Target, a universal stress protein: MAEILIAVDLSPFSEQVISTGVELAEKMHAAVSLFTVIEIGIGLGLPEAGPVFTDDIQGRIKEAEDILQTYKNKYPAANVSIRVTTGNPKNETLDEAHNGQTAILVVGTHGRTGLNHMLVGSTAEYIIRHARIPVLVVPYNKEEH

Starting design, a 66-residue minibinder: QEEEELEKFYFAFKNMTPEQLEFVKESLKQLLEILEKNKENYDEEELEEAKKIIRKELKKVEEKLQ

The two are predicted to dock like this:
Amino acid sequence: MAEILIAVDLSPFSEQVISTGVELAEKMHAAVSLFTVIEIGIGLGLPEAGPVFTDDIQGRIKEAEDILQTYKNKYPAANVSIRVTTGNPKNETLDEAHNGQTAILVVGTHGRTGLNHMLVGSTAEYIIRHARIPVLVVPYNKEEH
Amino acid sequence: QEEEELEKFYFAFKNMTPEQLEFVKESLKQLLEILEKNKENYDEEELEEAKKIIRKELKKVEEKLQ
């Protein structure tokens, strides 16, 4: 059975990415993996924000799993699994996409109001550039802005 | 400045087997239907650009399957 891997950052944009990916999987009779990475290890240019919350990793994982479970519940007819990892989003996502039976990787772009539709976040850009399987890019939902 | 960055709604096709190409072909057709069904969720200009890109990619995949 082919699998569609949906990689999301759990932002408000995620709903559009997930709904598009799951609807596609249903039409293709493919399984779905809802995938997110809890980023650890601060990237360059991160502002000072106080204590690093890496010691709350299990809580962050549980929260992410609960959010993904809520999305999974919206699609009872789909064959959906949930997977939360920790690490560098681009590396973990590529590893997940390349180490399984993933037929299509679905990612979102952070489209903005106006002319920012050409901007792809650095993580998504890296994934798209280095993926060796088809990547479906889903545009930002304009519901609010 | 020129990047091989992916645009919205497109696929990388190099080194695909005929089976993968058939899967991608069908997925592109279904995606066009999904976007039209949900068009209220998209900016009109971005939606039309996305459909244009998807149709272009579909033509490329169909050519590779001949």
């Amino acid at each position: 059975m082919a699998e569609i891997l949906i990689a999301v950052d759990l932002s408000p944009f995620s709903e559009q990415v997930i709904s598009t990916g799951v609807e596609l999987a249903e039409k293709m009779h493919a399984a779905v993996s809802l995938f997110t990475v809890i980023e650890i290890g601060i990237g360059l240019g991160l502002p000072e924000a106080g204590p690093v919350f890496t010691d709350d990793i299990q809580g962050r994982i549980k929260e992410a799993e609960d959010i993904l479970q809520t999305y999974k519940n919206k699609y009872p007819a789909a064959n959906v699994s949930i997977r939360v990892t920790t690490g560098n989003p681009k590396n973990e996502t590529l590893d997940e996409a390349h180490n399984g039976q993933t037929a299509i990787l679905v990612v979102g772009t952070h489209g903005r109001t106006g002319l920012n539709h050409m901007l792809v976040g650095s993580t998504a850009e890296y994934i798209i550039r280095h993926a060796r399987i088809p990547v479906l890019v889903v545009p930002y939902n304009k519901e609010e802005h | 400045q020129e990047e091989e960055e992916l645009e919205k709604f497109y696929f990388a096709f190099k080194n695909m087997t005929p089976e993968q190409l058939e899967f991608v072909k069908e997925s592109l057709k279904q995606l066009l239907e999904i976007l039209e069904k949900n068009k209220e969720n998209y900016d009109e200009e971005e939606l039309e650009e996305a459909k244009k890109i998807i149709r272009k990619e579909l033509k490329k995949v169909e050519e590779k399957l001949q």

The site is a largely nonpolar patch formed by a target helix (T20, E23, L24, K27, M28), neighboring strands (I104 and V135 to V138) and loop residues such as P134 and P139. The binder lays its first helix against the target helix, while its N-terminal loop brings F9, Y10 and F11 to the strands. Nothing here is measured: all structures and outcomes come from a structure prediction model.

## Round 1: S27A/L47Y

Per the model, S27A/L47Y probably enhances recognition of the target. Binder position 27, in the first helix, rests against target L24 and M28 as either serine or alanine. Alanine favors helices and takes a hydroxyl out of a greasy spot, which may explain the gain. Position 47, in the second helix, makes no lasting contact either way, but its effect cannot be separated out. The binder also resettles: its L6 reaches target V120, and its Y42 leaves target Q16 and T20. This variant becomes the current lead.

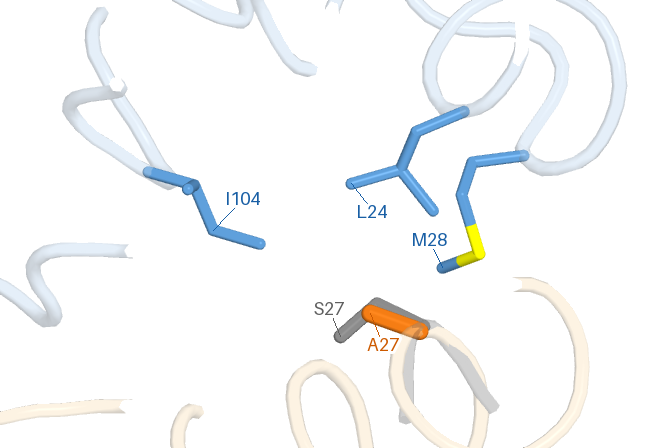
S27A beside target L24, M28 and I104, with the old side chain gray, the new one orange and target residues blue. Each close-up shows one of several predicted models, with close polar atoms joined by dashes; a bond that most other predictions lack is treated as absent in the text.

## Round 2: F9H/A27L

Bearing F9H/A27L, the binder is predicted to bind much less strongly. In the current lead, binder F9 leans on target T20 and pairs its backbone with V137, while binder A27 meets target L24 and M28. The variant cannot be placed reliably, so its contacts are unknown. Leucine may crowd the helices, or histidine may be too polar. Neither mutation is kept.

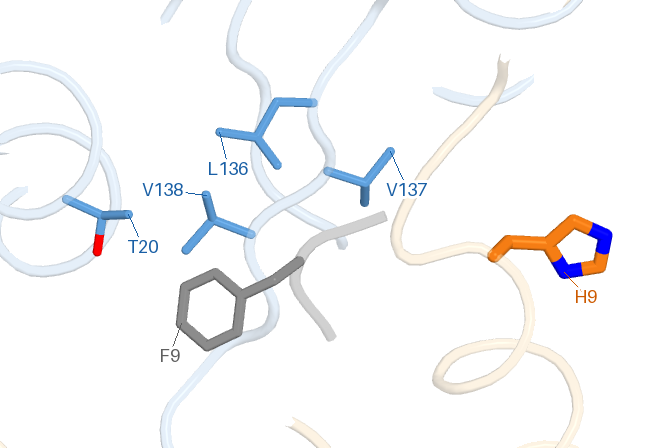
F9H near target T20, L136, V137 and V138, with the variant laid onto the earlier pose.

## Round 3: F23V/E26W

Once F23V/E26W is introduced, the binder becomes far weaker in the prediction. Binder F23 normally spans target A2, M28, A103 and I104, and binder E26 lies against target M28. Again no trustworthy arrangement emerges. Valine plausibly leaves much of the ring's space empty, though the bulky tryptophan could also interfere. The current lead stands.

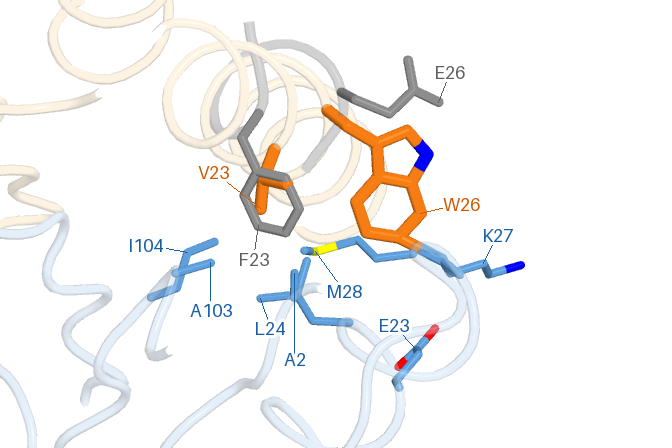
F23V/E26W with target residues including A2, M28, A103 and I104.

## Round 4: F11A/F13H/E26V

With F11A/F13H/E26V, the modelled binder appears to bind less tightly. Binder F11 covers target I104, P134, V135 and L136, whereas alanine only grazes V135. Binder H13 gains a hydrogen bond to the backbone of target A131, and binder V26 still meets target M28. As the binder moves, its Y10 and A12 lose their backbone pairing with target V137 and V135. The ring may help hold the loop against that strand. The variant is dropped.

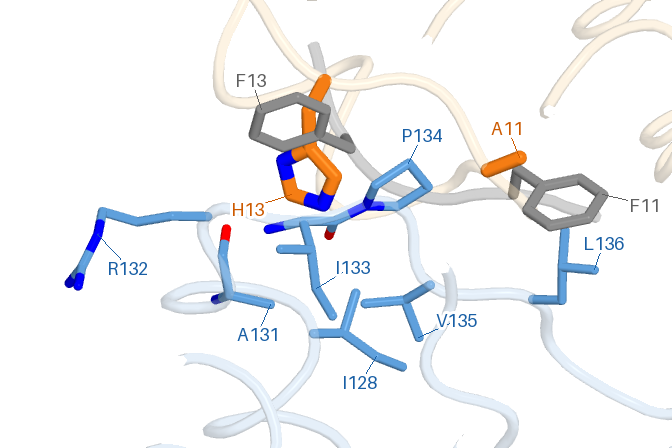
F11A/F13H near target A131, P134, V135 and L136.

## Round 5: L6E/F9P/Y10F

As for L6E/F9P/Y10F, the binder ends up with worse predicted binding, in an altered orientation. Binder L6 touches target V120 and I128, nonpolar partners that glutamate abandons. Proline has no backbone NH to donate, and binder position 9 loses its hydrogen bond to target V137. Binder F10 keeps its own backbone bond and meets target L136 and P139, so the other two mutations are the likelier causes. None is retained.

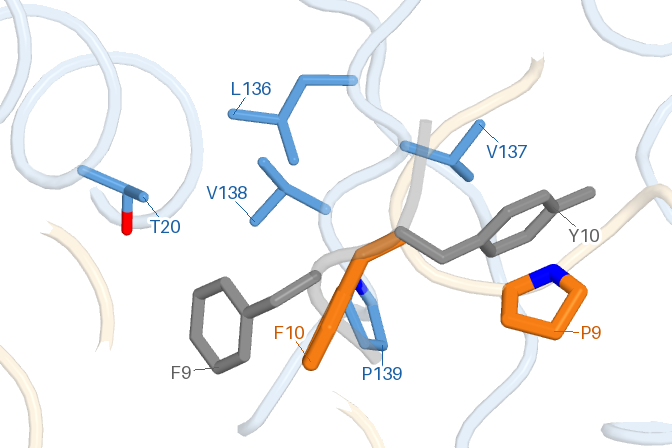
Y10F and F9P beside target T20 and L136 to P139.

## Round 6: E7D/F11Y/E26P

For E7D/F11Y/E26P, computed binding is much lower. Binder D7 merely brushes target H117. In the displaced complex, binder Y11 meets target I128 instead of the patch around I104 and L136, where a hydroxyl may be unwelcome. Binder P26 still touches target M28, but proline tends to disrupt helices, and nearby binder A27 and Q30 lose target L24 and M28, respectively. The current lead is unchanged.

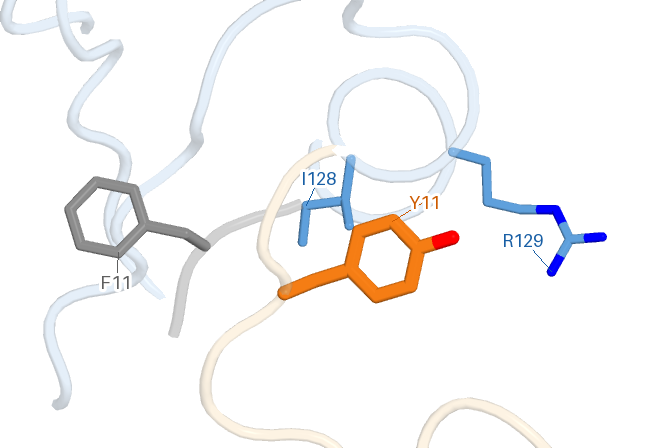
F11Y near target I128 and R129, with the old binder laid onto the new pose.

## Round 7: K8M/F9I/E26L

Per the model, K8M/F9I/E26L probably impairs recognition of the target. Binder K8 rests on target P139, which methionine only skims. Binder I9 lacks the phenylalanine's contact with target T20 and its backbone bond to V137, and binder L6 loses target V120. Since binder L26 keeps target M28, a loosened loop is the more evident explanation. These mutations are discarded.

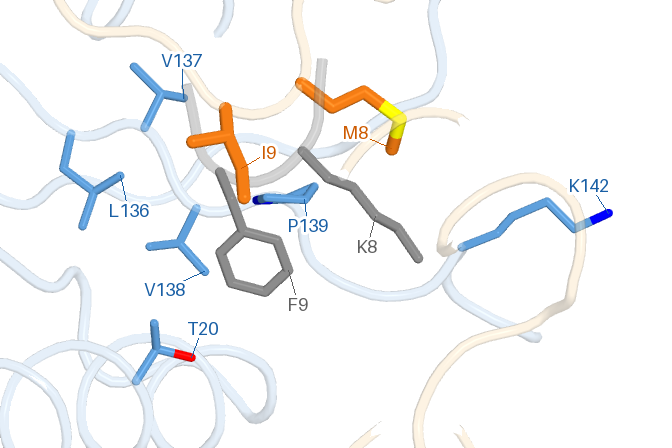
F9I and K8M near target T20, L136, V137 and P139.

## Round 8: F23H/V24L/I34N

Bearing F23H/V24L/I34N, the binder is expected to bind far less strongly, and the model finds no dependable placement. Polar side chains replace binder F23, which sits by target M28 and I104, and binder I34, which lies along target E23, L24 and K27. Binder V24, against target P134, grows larger. Losing nonpolar surface at both ends of the helical interface is a reasonable suspect. The current lead stays.

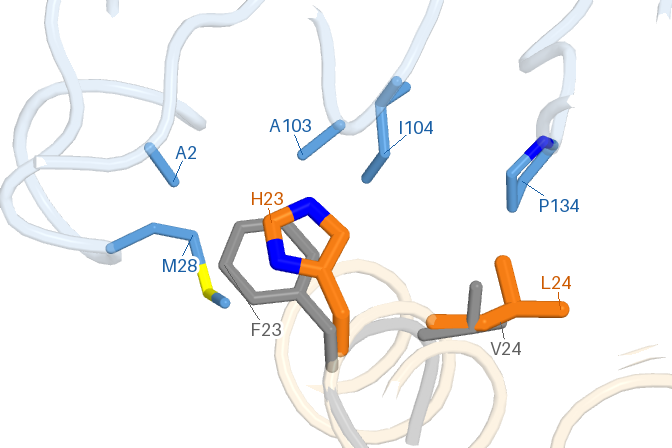
F23H/V24L near target A2, M28, A103, I104 and P134, with the variant laid onto the earlier pose.

## Round 9: L6F/F23L/A27V

Once L6F/F23L/A27V is introduced, the binder becomes a much weaker predicted partner. Binder F6 trades target V120 and I128 for a faint touch on M118. Binder L23 retains target A103 and I104 but loses A2 and M28. Binder V27 adds target I104, yet binder F11 loses that residue and binder Q30 loses target M28. The branched valine may be displacing its neighbors. Nothing carries forward.

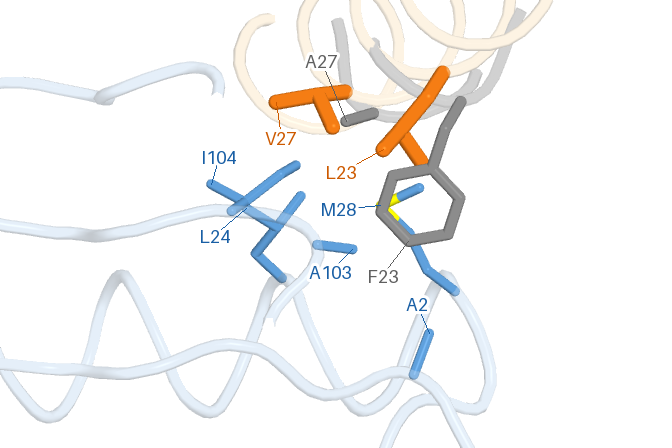
F23L/A27V among target A2, L24, M28, A103 and I104.

## Round 10: Y10F/A12S/E46S

With Y10F/A12S/E46S, the binder appears in the model to bind about as tightly as before. Binder F10 and S12 preserve the backbone bonds to target V137 and V135, and F10 adds target I128. Binder S46 gives up only a marginal contact with target K142. Backbone pairing can survive a change of side chain, which may explain the tolerance. The current lead is not replaced.

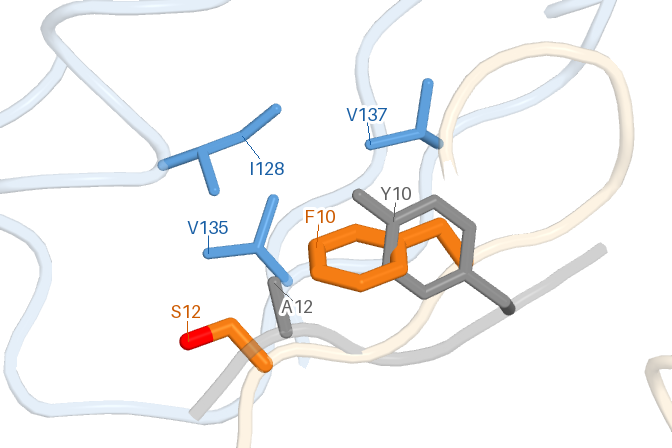
Y10F/A12S beside target I128, V135 and V137.

## Round 11: L6M/F23M

As for L6M/F23M, the binder is computed to end up binding worse. Binder M6 lets go of target V120 and I128. Binder M23 reaches target A103, I104 and P134 but, like leucine, misses A2 and M28, and binder Q30 again loses target M28. Being nonpolar seems insufficient at position 23, where the ring's breadth probably matters. Both mutations are left behind.

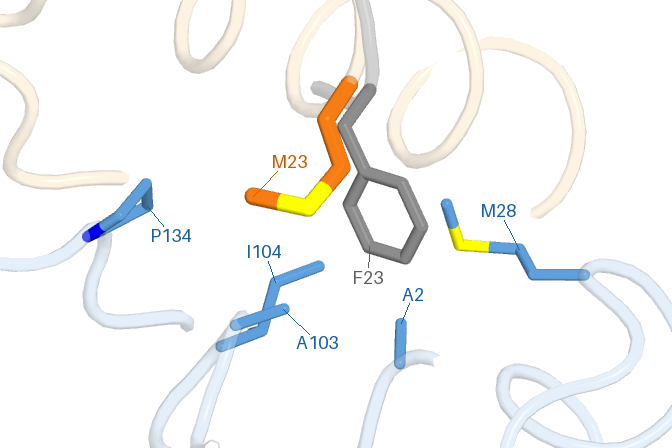
F23M with target A2, M28, A103, I104 and P134.

## Round 12: L31F/Y42F/E45K

For L31F/Y42F/E45K, predicted binding is higher. Binder L31 touches target L24 and L136, whereas phenylalanine spans T20, L136, V137 and V138, bridging helix and strand. Binder position 42, a loop residue previously without stable contact, now lies against target Q16 and P139. Position 45 stays clear of the target. The rings plausibly drive the gain, though neither is tested alone.

The binder also repositions. Its L35 meets target P139, and its N41 and D43 form backbone hydrogen bonds with target K142 and Y140. In exchange, binder L6 loses target V120, binder F11 loses target I104, and binder Y10 loses its backbone pairing with target V137, though it still hydrogen-bonds to that residue. This variant becomes the current lead.

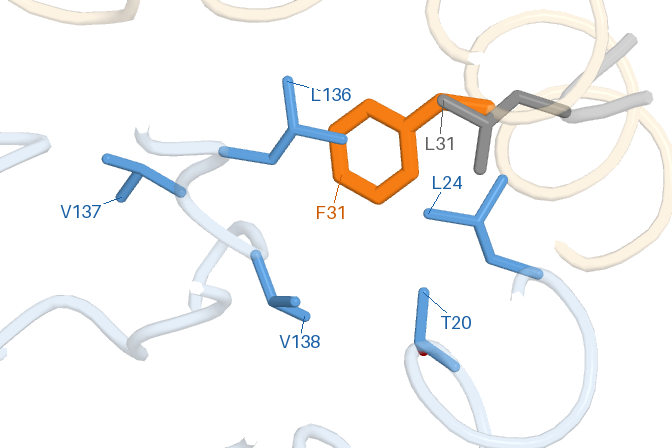
L31F among target T20, L24, L136, V137 and V138.

## Round 13: Y10W/F11L/E49A

Per the model, Y10W/F11L/E49A probably weakens recognition of the target. Binder Y10 lies against target V137 and hydrogen-bonds to its backbone, and tryptophan does neither. Binder L11 loses what is now only a slight contact with target V135, and position 49 is away from the interface. Losing the tyrosine is therefore the likeliest cost. The variant is set aside.

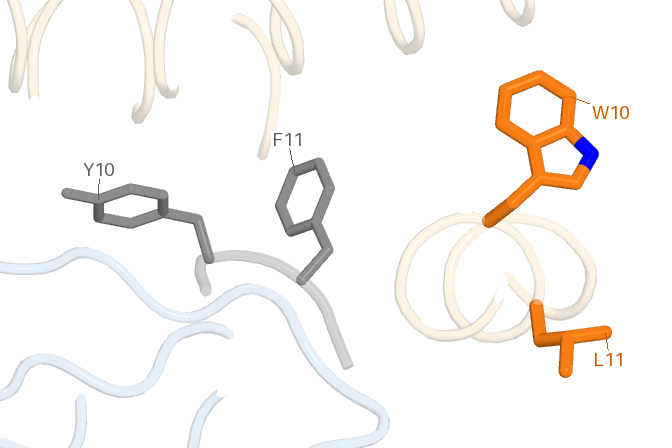
Y10W/F11L, with the old binder laid onto the new pose and no target residue close enough to draw.

## Round 14: A12S/D43S/E46D

Bearing A12S/D43S/E46D, the binder is modelled to bind less strongly. Position 12 touches the target only lightly either way. Binder S43 loses the backbone bond to target Y140. Binder E46 reaches target M118 and Y140 and hydrogen-bonds to the Y140 backbone, whereas the shorter aspartate meets only P139. Binder F13 also leaves target P134. The grip around target Y140 thus seems to matter, and the current lead remains.

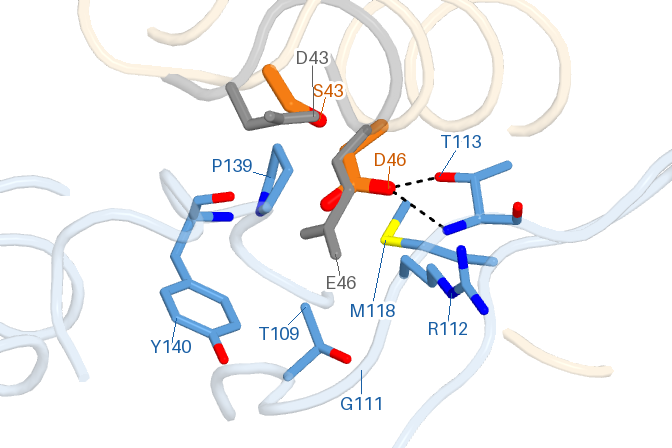
E46D and D43S near target M118, P139 and Y140.

## Round 15: K8M/Y10K/E26A

Once K8M/Y10K/E26A is introduced, the binder is predicted to become far weaker. Binder M8 lies against target R129 and H130, where lysine only brushed I128, and binder A26 keeps target M28. Binder K10 loses both the contact and the hydrogen bond with target V137. This again implicates the tyrosine, although the contacts do not explain why the drop is so large. The mutations are not adopted.

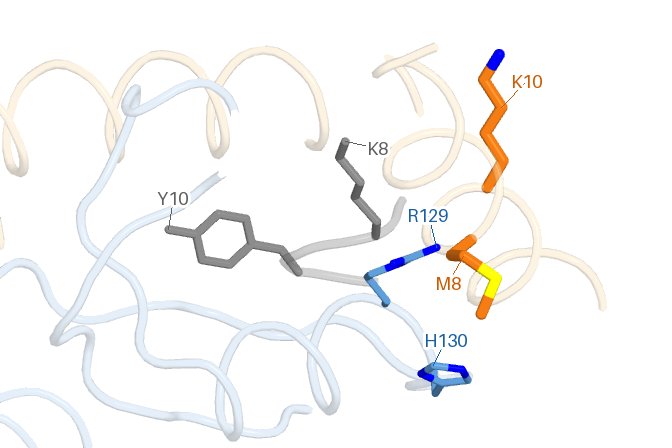
Y10K and K8M with target R129 and H130, the old binder laid onto the new pose.

## Round 16: A27S/F31H/F42S

With A27S/F31H/F42S, the binder appears to bind much less tightly in the model, which yields no credible complex. Polar residues replace binder A27 beside target M28, binder F31 over target T20 and L136 to V138, and binder F42 against target Q16 and P139. Burying polar groups without partners is costly, a likely reason here, but the blame cannot be divided. The current lead holds.

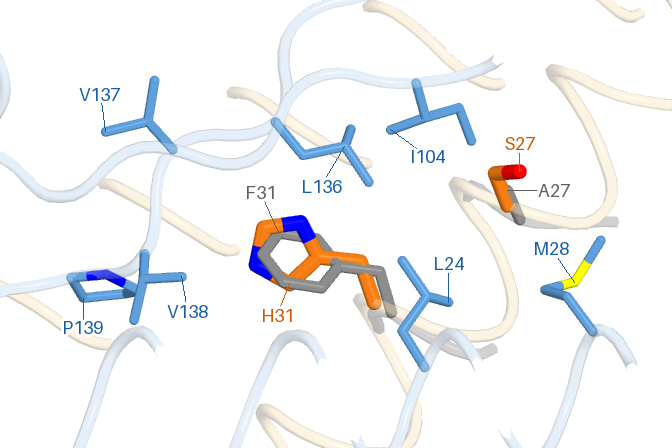
F31H and A27S near target L24, M28, I104 and L136 to P139, with the variant laid onto the earlier pose.

## What the predictions favor

The best design is the round 12 variant, carrying S27A/L31F/Y42F/E45K/L47Y. It has a confidently modelled interface and is predicted to bind far better than the start.

Final design: QEEEELEKFYFAFKNMTPEQLEFVKEALKQFLEILEKNKENFDEKEYEEAKKIIRKELKKVEEKLQ

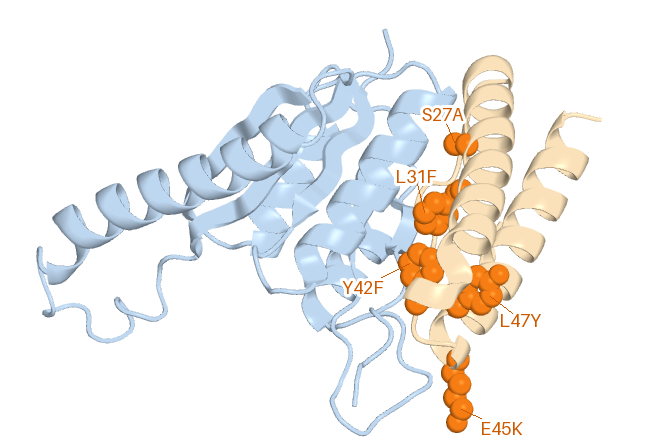
The final complex, with the target pale blue, the binder pale orange and side chains that differ from the start as orange spheres.

Because mutations always come in groups, single-position preferences are inferences. The predictions favor a nonpolar face on the binder's first helix: F23 across target A2, M28, A103 and I104, a small alanine at 27 beside target M28, F31 bridging target T20 and the L136 to V138 strand, and I34 along the target helix. Binder K37 adds a salt bridge with target E23 at the rim.

Flanking this core, they favor binder Y10 at target V137, binder F42 against target Q16 and P139, backbone bonds from binder N41 and D43 to target K142 and Y140, and a glutamate at binder position 46 long enough to reach target Y140.

They disfavor replacing binder F23, enlarging position 27, putting polar groups on the nonpolar face, and placing proline in the helix or where the backbone pairs with the target. Every variant that replaces binder F9 or E26 also scores a predicted loss, although position 26 keeps touching target M28 wherever a complex can be read, so its role remains uncertain.